# A nanobody against a bacterial uridine/cytidine kinase

A protein surface that mixes acidic, basic and nonpolar side chains poses a chemical problem: a binder must cover it without leaving charged groups stripped of water and short of partners. The target here, a uridine/cytidine kinase from an Acidobacteriota bacterium, presented such a surface. All structures and binding changes described were predicted by computation, not observed in experiments.

Target sequence: MGARVVGIGGGSGSGKSTLAHALAARIPGASIVELDWYYRDLAHLSPPERAGWNFDHPDALDWELLREQLGKLTAGEPIAPPLYDFSTHTRLAACRAVAPAKLVVLEGILALHERALREAMDLSIFVAAAEPVRLARRLKRDVCERGRTPQSVRDQFAATVRPMHEAFVAPTEAHADLVADGEGDFAPAIERALAHLDGLARSRSA

Starting nanobody: DVQLVESGGGLVQPGGSLRLSCAASESIDDDTRLAWYRQGPGEQRELVAVIKGSGAAKYADSVKGRFTISRDNAKNMVYLLMSNLRPEDTAVYYCNRVLREPWGQGTQVTVSS

Co-folded model of the target and the binder:
């Protein structure tokens, strides 16, 4: 069974996770695959080295495992992506379970970075939002969910997130089939995405 | 912005064939999804075929088996070979990147006896 794949990229704090969940909610049984499940395990590094690691650089991701597992998932096989502890920056021994689905949504700041992943997609979406909006949203998330201080988040943003966004995330907008307004209503983007996916399926009876 | 210009339309009898061409104003990135759409009289524009960078293609069921999309990245061209044409294939055909604007003028295909 061949699954439809939608890739959703955009800056940290752009609203890409919100769009991914909203789109997936429109298709029964859709699966969301998050790129940040695939950060490389840093257990071999000291805690100070892990804390200073540049997670916004493409080298932070285990692209080989992601490609392998996305391929299995779209071919109708279940996958077991790693669980990642963002407090320690290490992989846990346990894995999550993801069942095959008719729609797979691949979401992450670098979802549109790698050509092989873009080739696997039926549609690519870049979620655009201004930097002040993205920073404000990242502050809320990282303080509430990841045990960060506001100053630590601001420092990381200036030192790594912004430069990596400019170098590796922002340019991927050019690869997107559709640019969604991360500061506005996602309804138009969702309806256009669904219409495109339906266009490939709708004509099956003729 | 890449501009895409369609050509090759015309009047053909049912059962006939046509080859539509689409010329890009600059190099087409070989990982860009390109598509043909069509719009019949009083209808909404609909997807006909999509081609990925690898050359892998998907088709609307109404044209599957009769139409073939292809691309020649060296020549910045996209093609739609239409065979066994039917009156319901009558439409203005457009070539574009998936979900991108603006649209070109399109090329008219009329299937009539």
């Amino acid at each position: 069974m061949g699954a439809r794949v939608v890739g959703i990229g955009g800056g940290s704090g752009s609203g890409k996770s919100t769009l991914a969940h909203a789109l997936a909610a429109r298709i029964p049984g859709a699966s969301i695959v998050e790129l940040d499940w695939y950060y490389r395990d840093l257990a071999h590094l000291s805690p100070p080295e892990r804390a200073g690691w540049n997670f916004d650089h493409p080298d932070a991701l285990d692209w080989e495992l992601l490609r392998e597992q996305l391929g299995k998932l779209t071919a109708g096989e279940p996958i077991a992506p790693p669980l990642y502890d963002f407090s320690t920056h290490t992989r846990l021994a346990a894995c999550r379970a993801v069942a095959p689905a008719k729609l797979v949504v691949l979401e992450g700041i670098l979802a549109l970075h790698e050509r092989a992943l873009r080739e696997a997609m039926d549609l690519s979406i870049f979620v655009a939002a201004a930097e002040p909006v993205r920073l404000a949203r990242r502050l809320k998330r990282d303080v509430c969910e990841r045990g960060r201080t506001p100053q630590s988040v601001r420092d990381q943003f200036a030192a790594t997130v912004r430069p990596m966004h400019e170098a590796f995330v922002a340019p991927t907008e050019a690869h997107a089939d559709l640019v969604a307004d991360g500061e506005g209503d996602f309804a138009p983007a969702i309806e256009r995405a669904l219409a495109h996916l339906d266009g490939l399926a709708r004509s099956r009876s003729a | 912005d890449v501009q895409l210009v369609e050509s090759g339309g015309g009047l053909v009898q049912p059962g006939g064939s046509l080859r539509l061409s689409c010329a890009a104003s600059e190099s087409i990135d070989d990982d860009t999804r390109l598509a043909w759409y069509r719009q019949g009289p009083g209808e909404q524009r609909e997807l006909v075929a999509v081609i990925k960078g690898s050359g892998a293609a998907k088709y609307a069921d109404s044209v599957k088996g009769r139409f073939t999309i292809s691309r020649d990245n060296a020549k910045n061209m996209v093609y739609l070979l239409m065979s066994n044409l039917r009156p319901e294939d009558t439409a203005v055909y457009y070539c574009n990147r998936v979900l991108r604007e603006p649209w070109g003028q399109g090329t008219q295909v009329t299937v009539s006896s």

Residues are numbered sequentially along each chain, without an antibody numbering scheme. Each trial made replacements in the template, the best binder up to that point, and was compared with it.

## CDR2 and the target's acidic residues

With S54Y/K58W in CDR2, the binder was predicted to bind far less tightly. Binder S54 had hydrogen-bonded to target E119 through both backbone and side chain, whereas tyrosine contacted target R115 instead. Tryptophan packed against target G199 and L200 but gave up the lysine's salt bridge to target D122, and binder K52 lost its bridge to D122 too. The new packing apparently did not repay these losses, though neither replacement was tested alone.

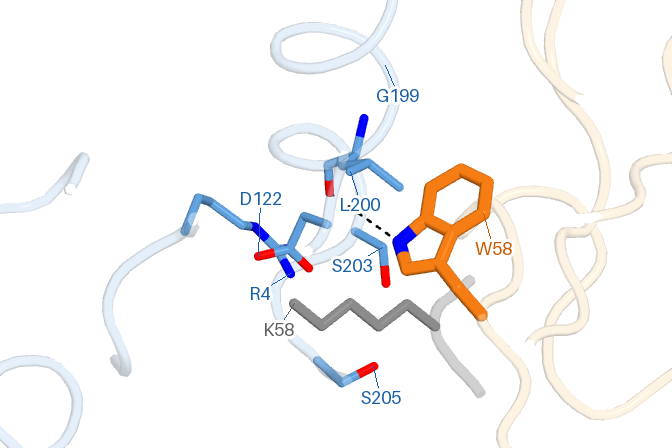
K58W near target D122, G199 and L200, with the old side chain gray, the new one orange and target residues blue. Each close-up shows one of several predicted models, with close polar atoms joined by dashes; a bond that most other predictions lack is treated as absent in the text.

The S54D/R97E variant was likewise a much weaker binder in the prediction. Aspartate lost the hydrogen bonds to target E119 and set a like charge beside it, a plausible source of repulsion. In CDR3, R97 had only grazed target A174 and glutamate made no lasting contact, so the share of that charge reversal was unclear.

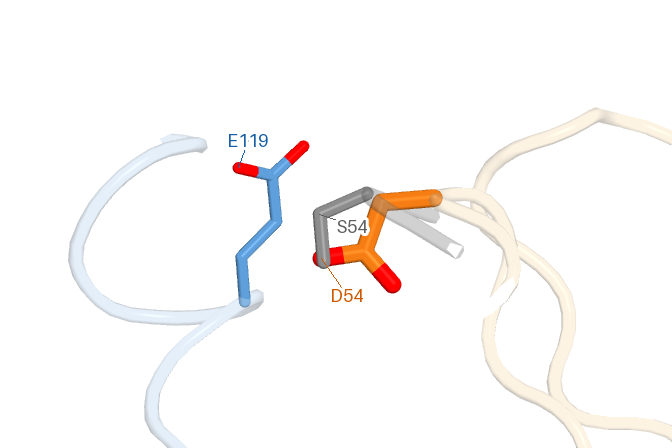
S54D beside target E119.

## CDR3 and the start of CDR2

With R100K in CDR3, the binder was expected to bind more avidly, and this variant became the template. Lysine kept the arginine's hydrogen bond to the backbone of target A176 and added packing against target D177. Its slimmer end may have fitted this loop better.

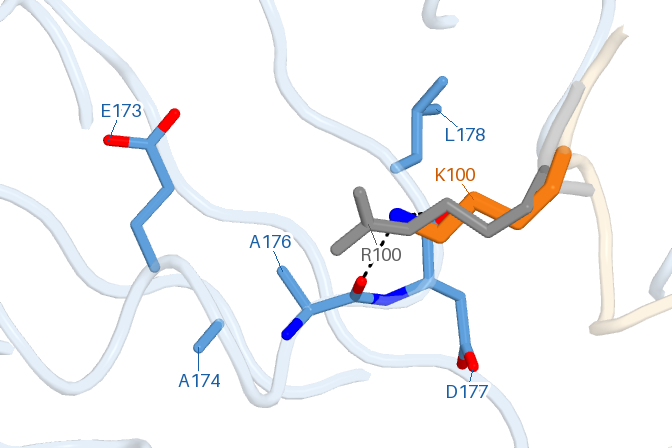
R100K with target A176, D177 and L178.

Following V50G in CDR2, the complex showed severely impaired binding in the model. Valine had only brushed target H196 and glycine made no lasting contact, so the contacts did not explain so large a change. The branched valine may have supported the binder's own structure.

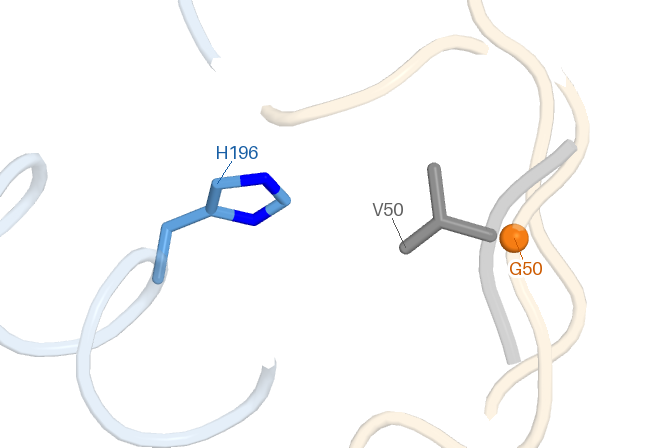
V50G near target H196.

Relative to the template, D30N/V50S was computed to strongly disfavor complex formation. In CDR1, neutral asparagine lost the salt bridge to target R115, while serine, like glycine, made no lasting contact. Binder R33 also lost hydrogen bonds to target R118 and S124. Either replacement could have been responsible.

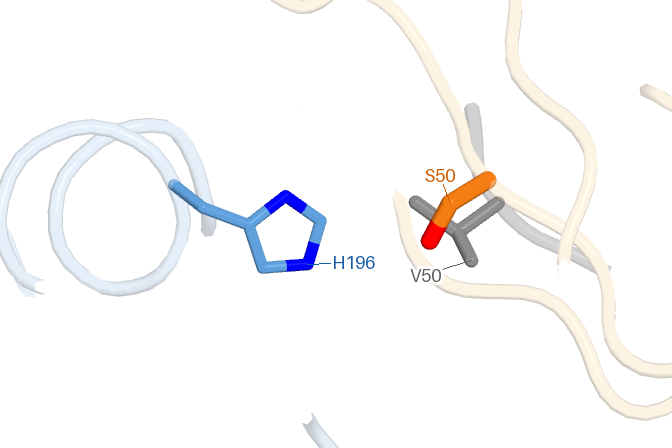
V50S near target H196.

For K100H, predicted affinity was essentially unaltered, and lysine stayed. Histidine still packed against target D177 and hydrogen-bonded to its backbone in place of that of A176. A full positive charge thus seemed unnecessary here.

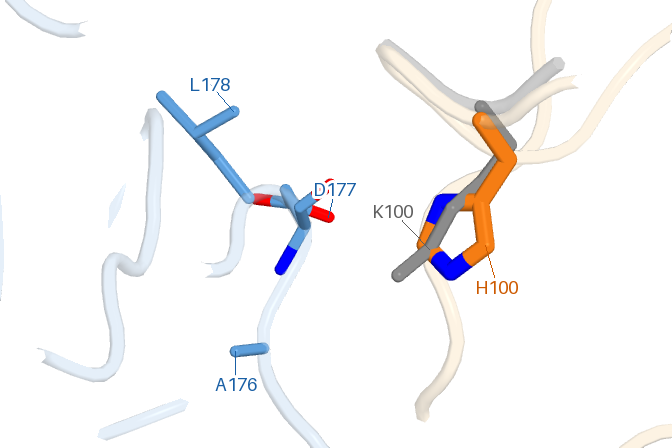
K100H with target A176, D177 and L178.

## CDR1, CDR2 and the helix bearing target R115

With D30E/D31G, the modelled binder appeared to bind about as tightly, and the template was retained. Glutamate preserved the salt bridge to target R115. Glycine gave up packing on R115 and a salt bridge to target R118, but also removed a negative charge near target E119. Attraction and repulsion at D31 may have roughly cancelled.

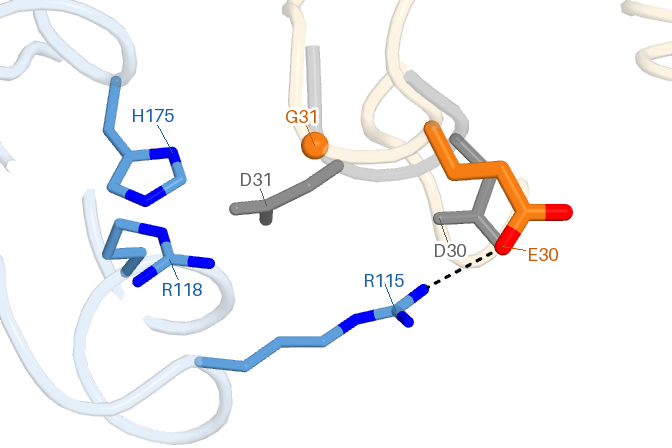
D30E/D31G with target R115, R118 and H175.

The D31I/T32I variant was predicted to be the stronger binder and became the template. I31 made none of the aspartate's contacts, but I32 packed against target R115, R118 and E119, where threonine had made no lasting contact. Binder D29 also gained a backbone hydrogen bond to R115. Charged side chains have nonpolar stems against which isoleucine can lie, which could explain the gain, although the two replacements were not separated.

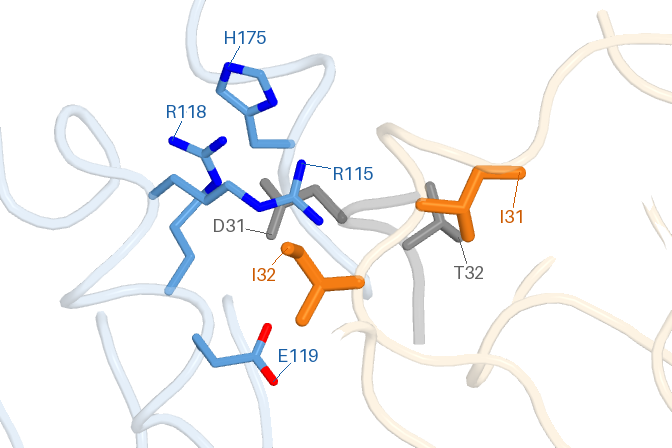
D31I/T32I with target R115, R118 and E119.

With A56S in CDR2, the binder was expected to bind much as before, and alanine stayed. Neither side chain made lasting contact with the target, so the added hydroxyl had no evident partner there.

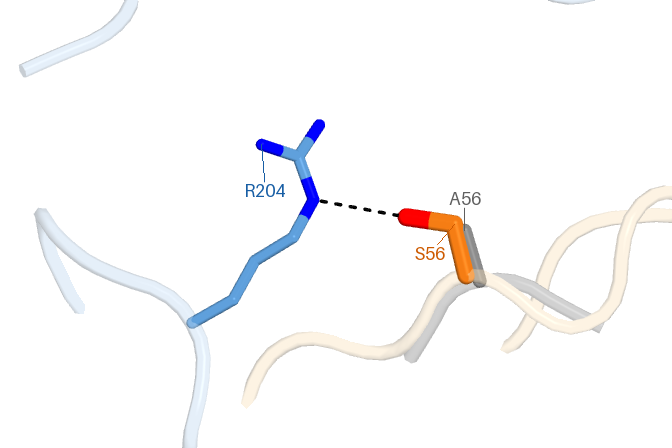
A56S with target R204.

Following D30N/I32W, modelled binding was greatly impaired. Asparagine again forfeited the salt bridge to target R115. Tryptophan still packed on R115 and R118 and reached target H175, but left E119, and binder D29 lost its backbone hydrogen bond. The missing charge, the bulky ring or both could have been at fault.

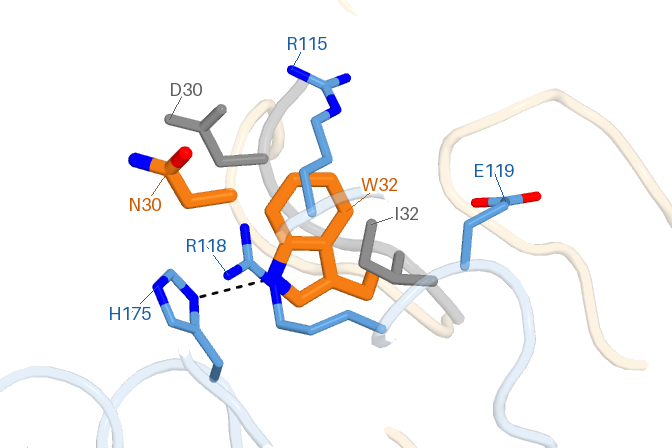
D30N/I32W with target R115, R118, E119 and H175.

Relative to the template, I32L/Y59D was predicted to disfavor the complex heavily. Leucine packed on target R118 and E119 but no longer on R115. In CDR2, Y59 had scarcely touched the target, whereas aspartate gained a salt bridge to target R204 and a backbone hydrogen bond to A201. Meanwhile binder K52 and S54 lost their hydrogen bonds to E119. New contacts at one edge may have come at the expense of the established network.

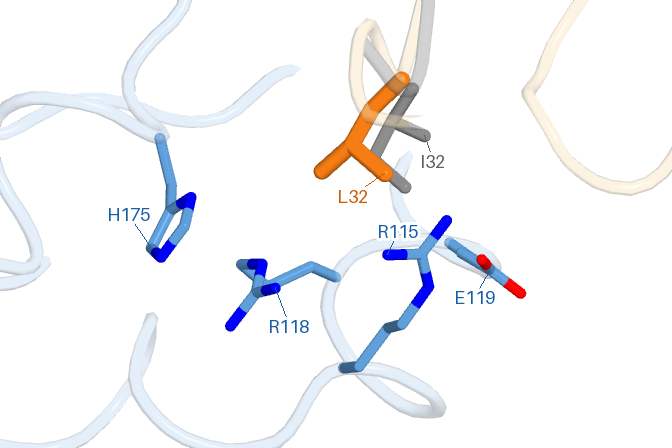
I32L with target R115, R118 and E119.

## CDR3 at target L178, and the face of CDR2

For G53A/L99K, computed affinity was severely compromised. In CDR2, alanine grazed target R115 and E119 just as glycine had. In CDR3, lysine kept the backbone hydrogen bond to target R192 but lost the leucine's packing on target L178, and binder K100 lost its contacts with A176 and D177.

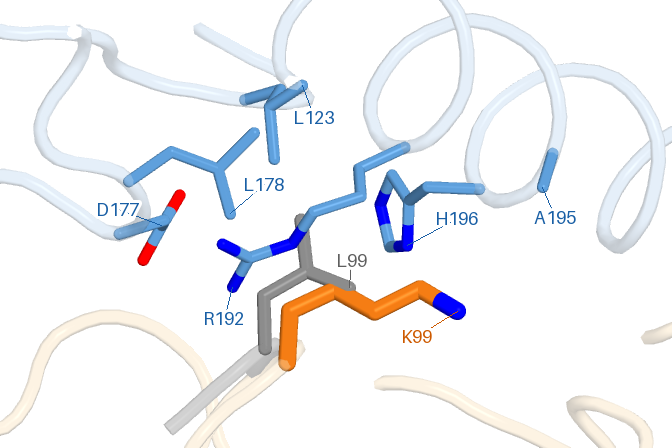
L99K with target L123, L178, R192 and H196.

With L99K alone, the binder again appeared to bind far less tightly in the prediction, so G53A was not needed for a large loss. This time lysine packed on target L178 and R192, and the contacts by themselves did not account for the result. A positive charge beside a leucine and an arginine was probably costly.

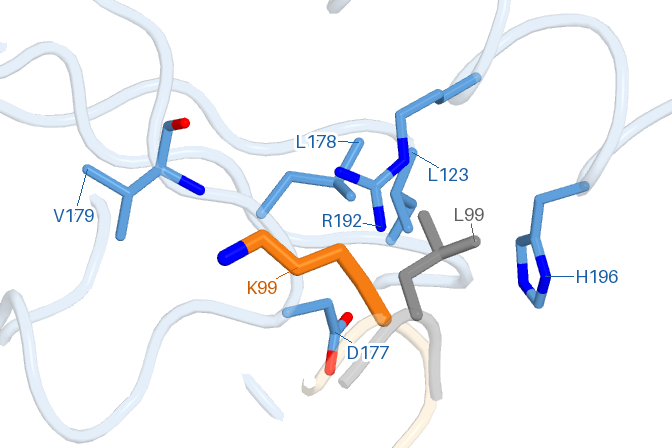
L99K with target L178, V179 and R192.

The L99Q variant was also a much weaker binder in the model. Glutamine kept the backbone hydrogen bond to target R192 but lost the packing on L178, while binder V50 and K100 lost their target contacts. Since glutamine is neutral, polarity seemed a more general problem here than charge.

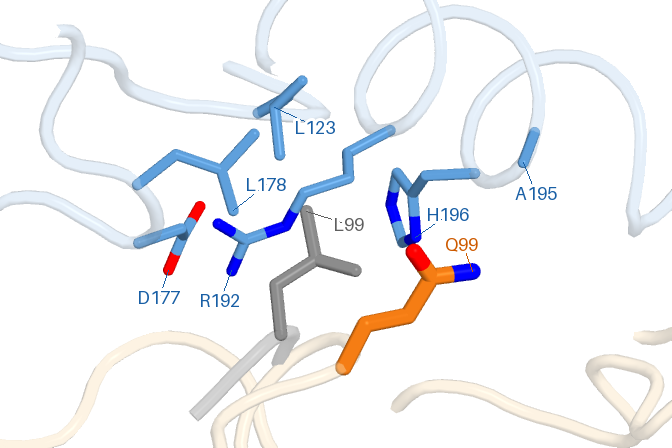
L99Q with target L123, L178, R192 and H196.

With V50W, the binder was expected to bind less avidly, though the loss was smaller than with glycine. Valine packed on target L200 in this template. Tryptophan reached D122 and H196 as well, but binder L99 lost its packing on L178, suggesting that the ring disturbed the neighboring fit.

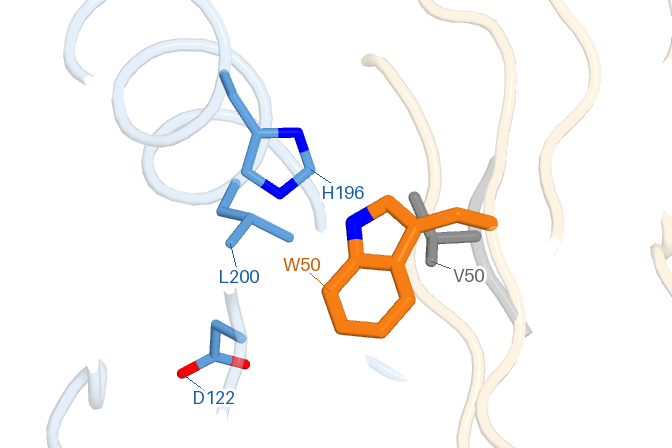
V50W with target D122, H196 and L200.

Following S54A, predicted binding was about unchanged, and serine stayed. Alanine lost the side-chain hydrogen bond and packing with target E119 but kept the backbone hydrogen bond. The hydroxyl therefore seemed dispensable. The tyrosine and aspartate variants had both lost the backbone bond as well.

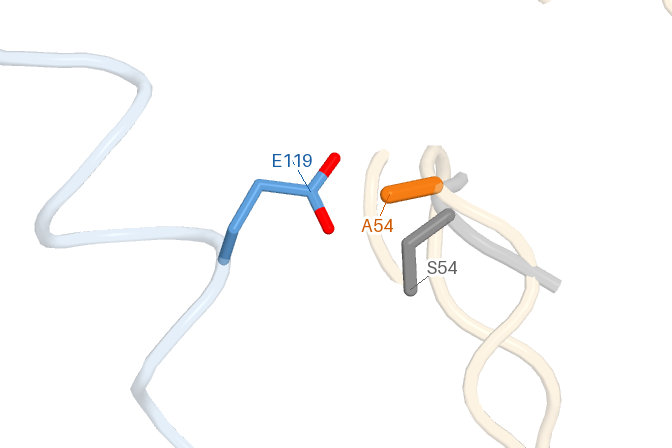
S54A beside target E119.

## The interface as a whole

The best design carried D31I/T32I/R100K. It was predicted to bind better than the starting nanobody, with a confidently modelled interface.

Final sequence: DVQLVESGGGLVQPGGSLRLSCAASESIDDIIRLAWYRQGPGEQRELVAVIKGSGAAKYADSVKGRFTISRDNAKNMVYLLMSNLRPEDTAVYYCNRVLKEPWGQGTQVTVSS

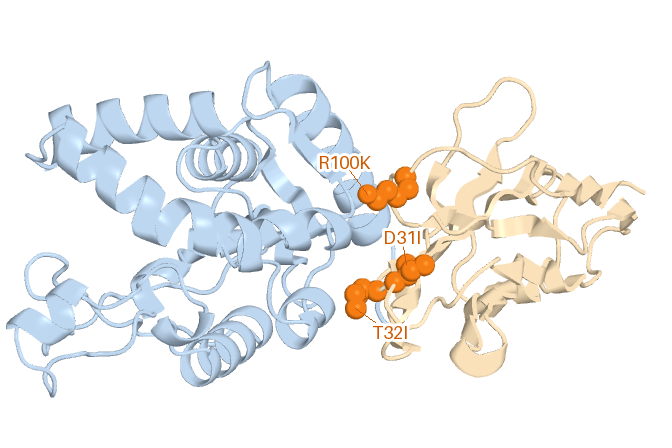
The final complex, with the target pale blue, the binder pale orange and side chains that differ from the start shown as orange spheres.

At the target's R115–E119 helix, the predictions favored an acid at binder position 30 and isoleucine at 32, with no need for an acid at 31, although all this evidence came from paired replacements. Binder R33, K52 and K58 supplied polar contacts across target R118–S124 and D177, but none was varied alone. Position 54 accepted small, neutral side chains whose backbone still reached target E119.

Along target A176–L178 and L200, the predictions favored leucine at binder position 99, lysine or histidine at 100, and a medium-sized nonpolar side chain, valine, at 50. They disfavored polar residues at 99, glycine or tryptophan at 50, and combinations that sacrificed the salt bridge to target R115 or the hydrogen bonds to E119, even when new contacts formed elsewhere.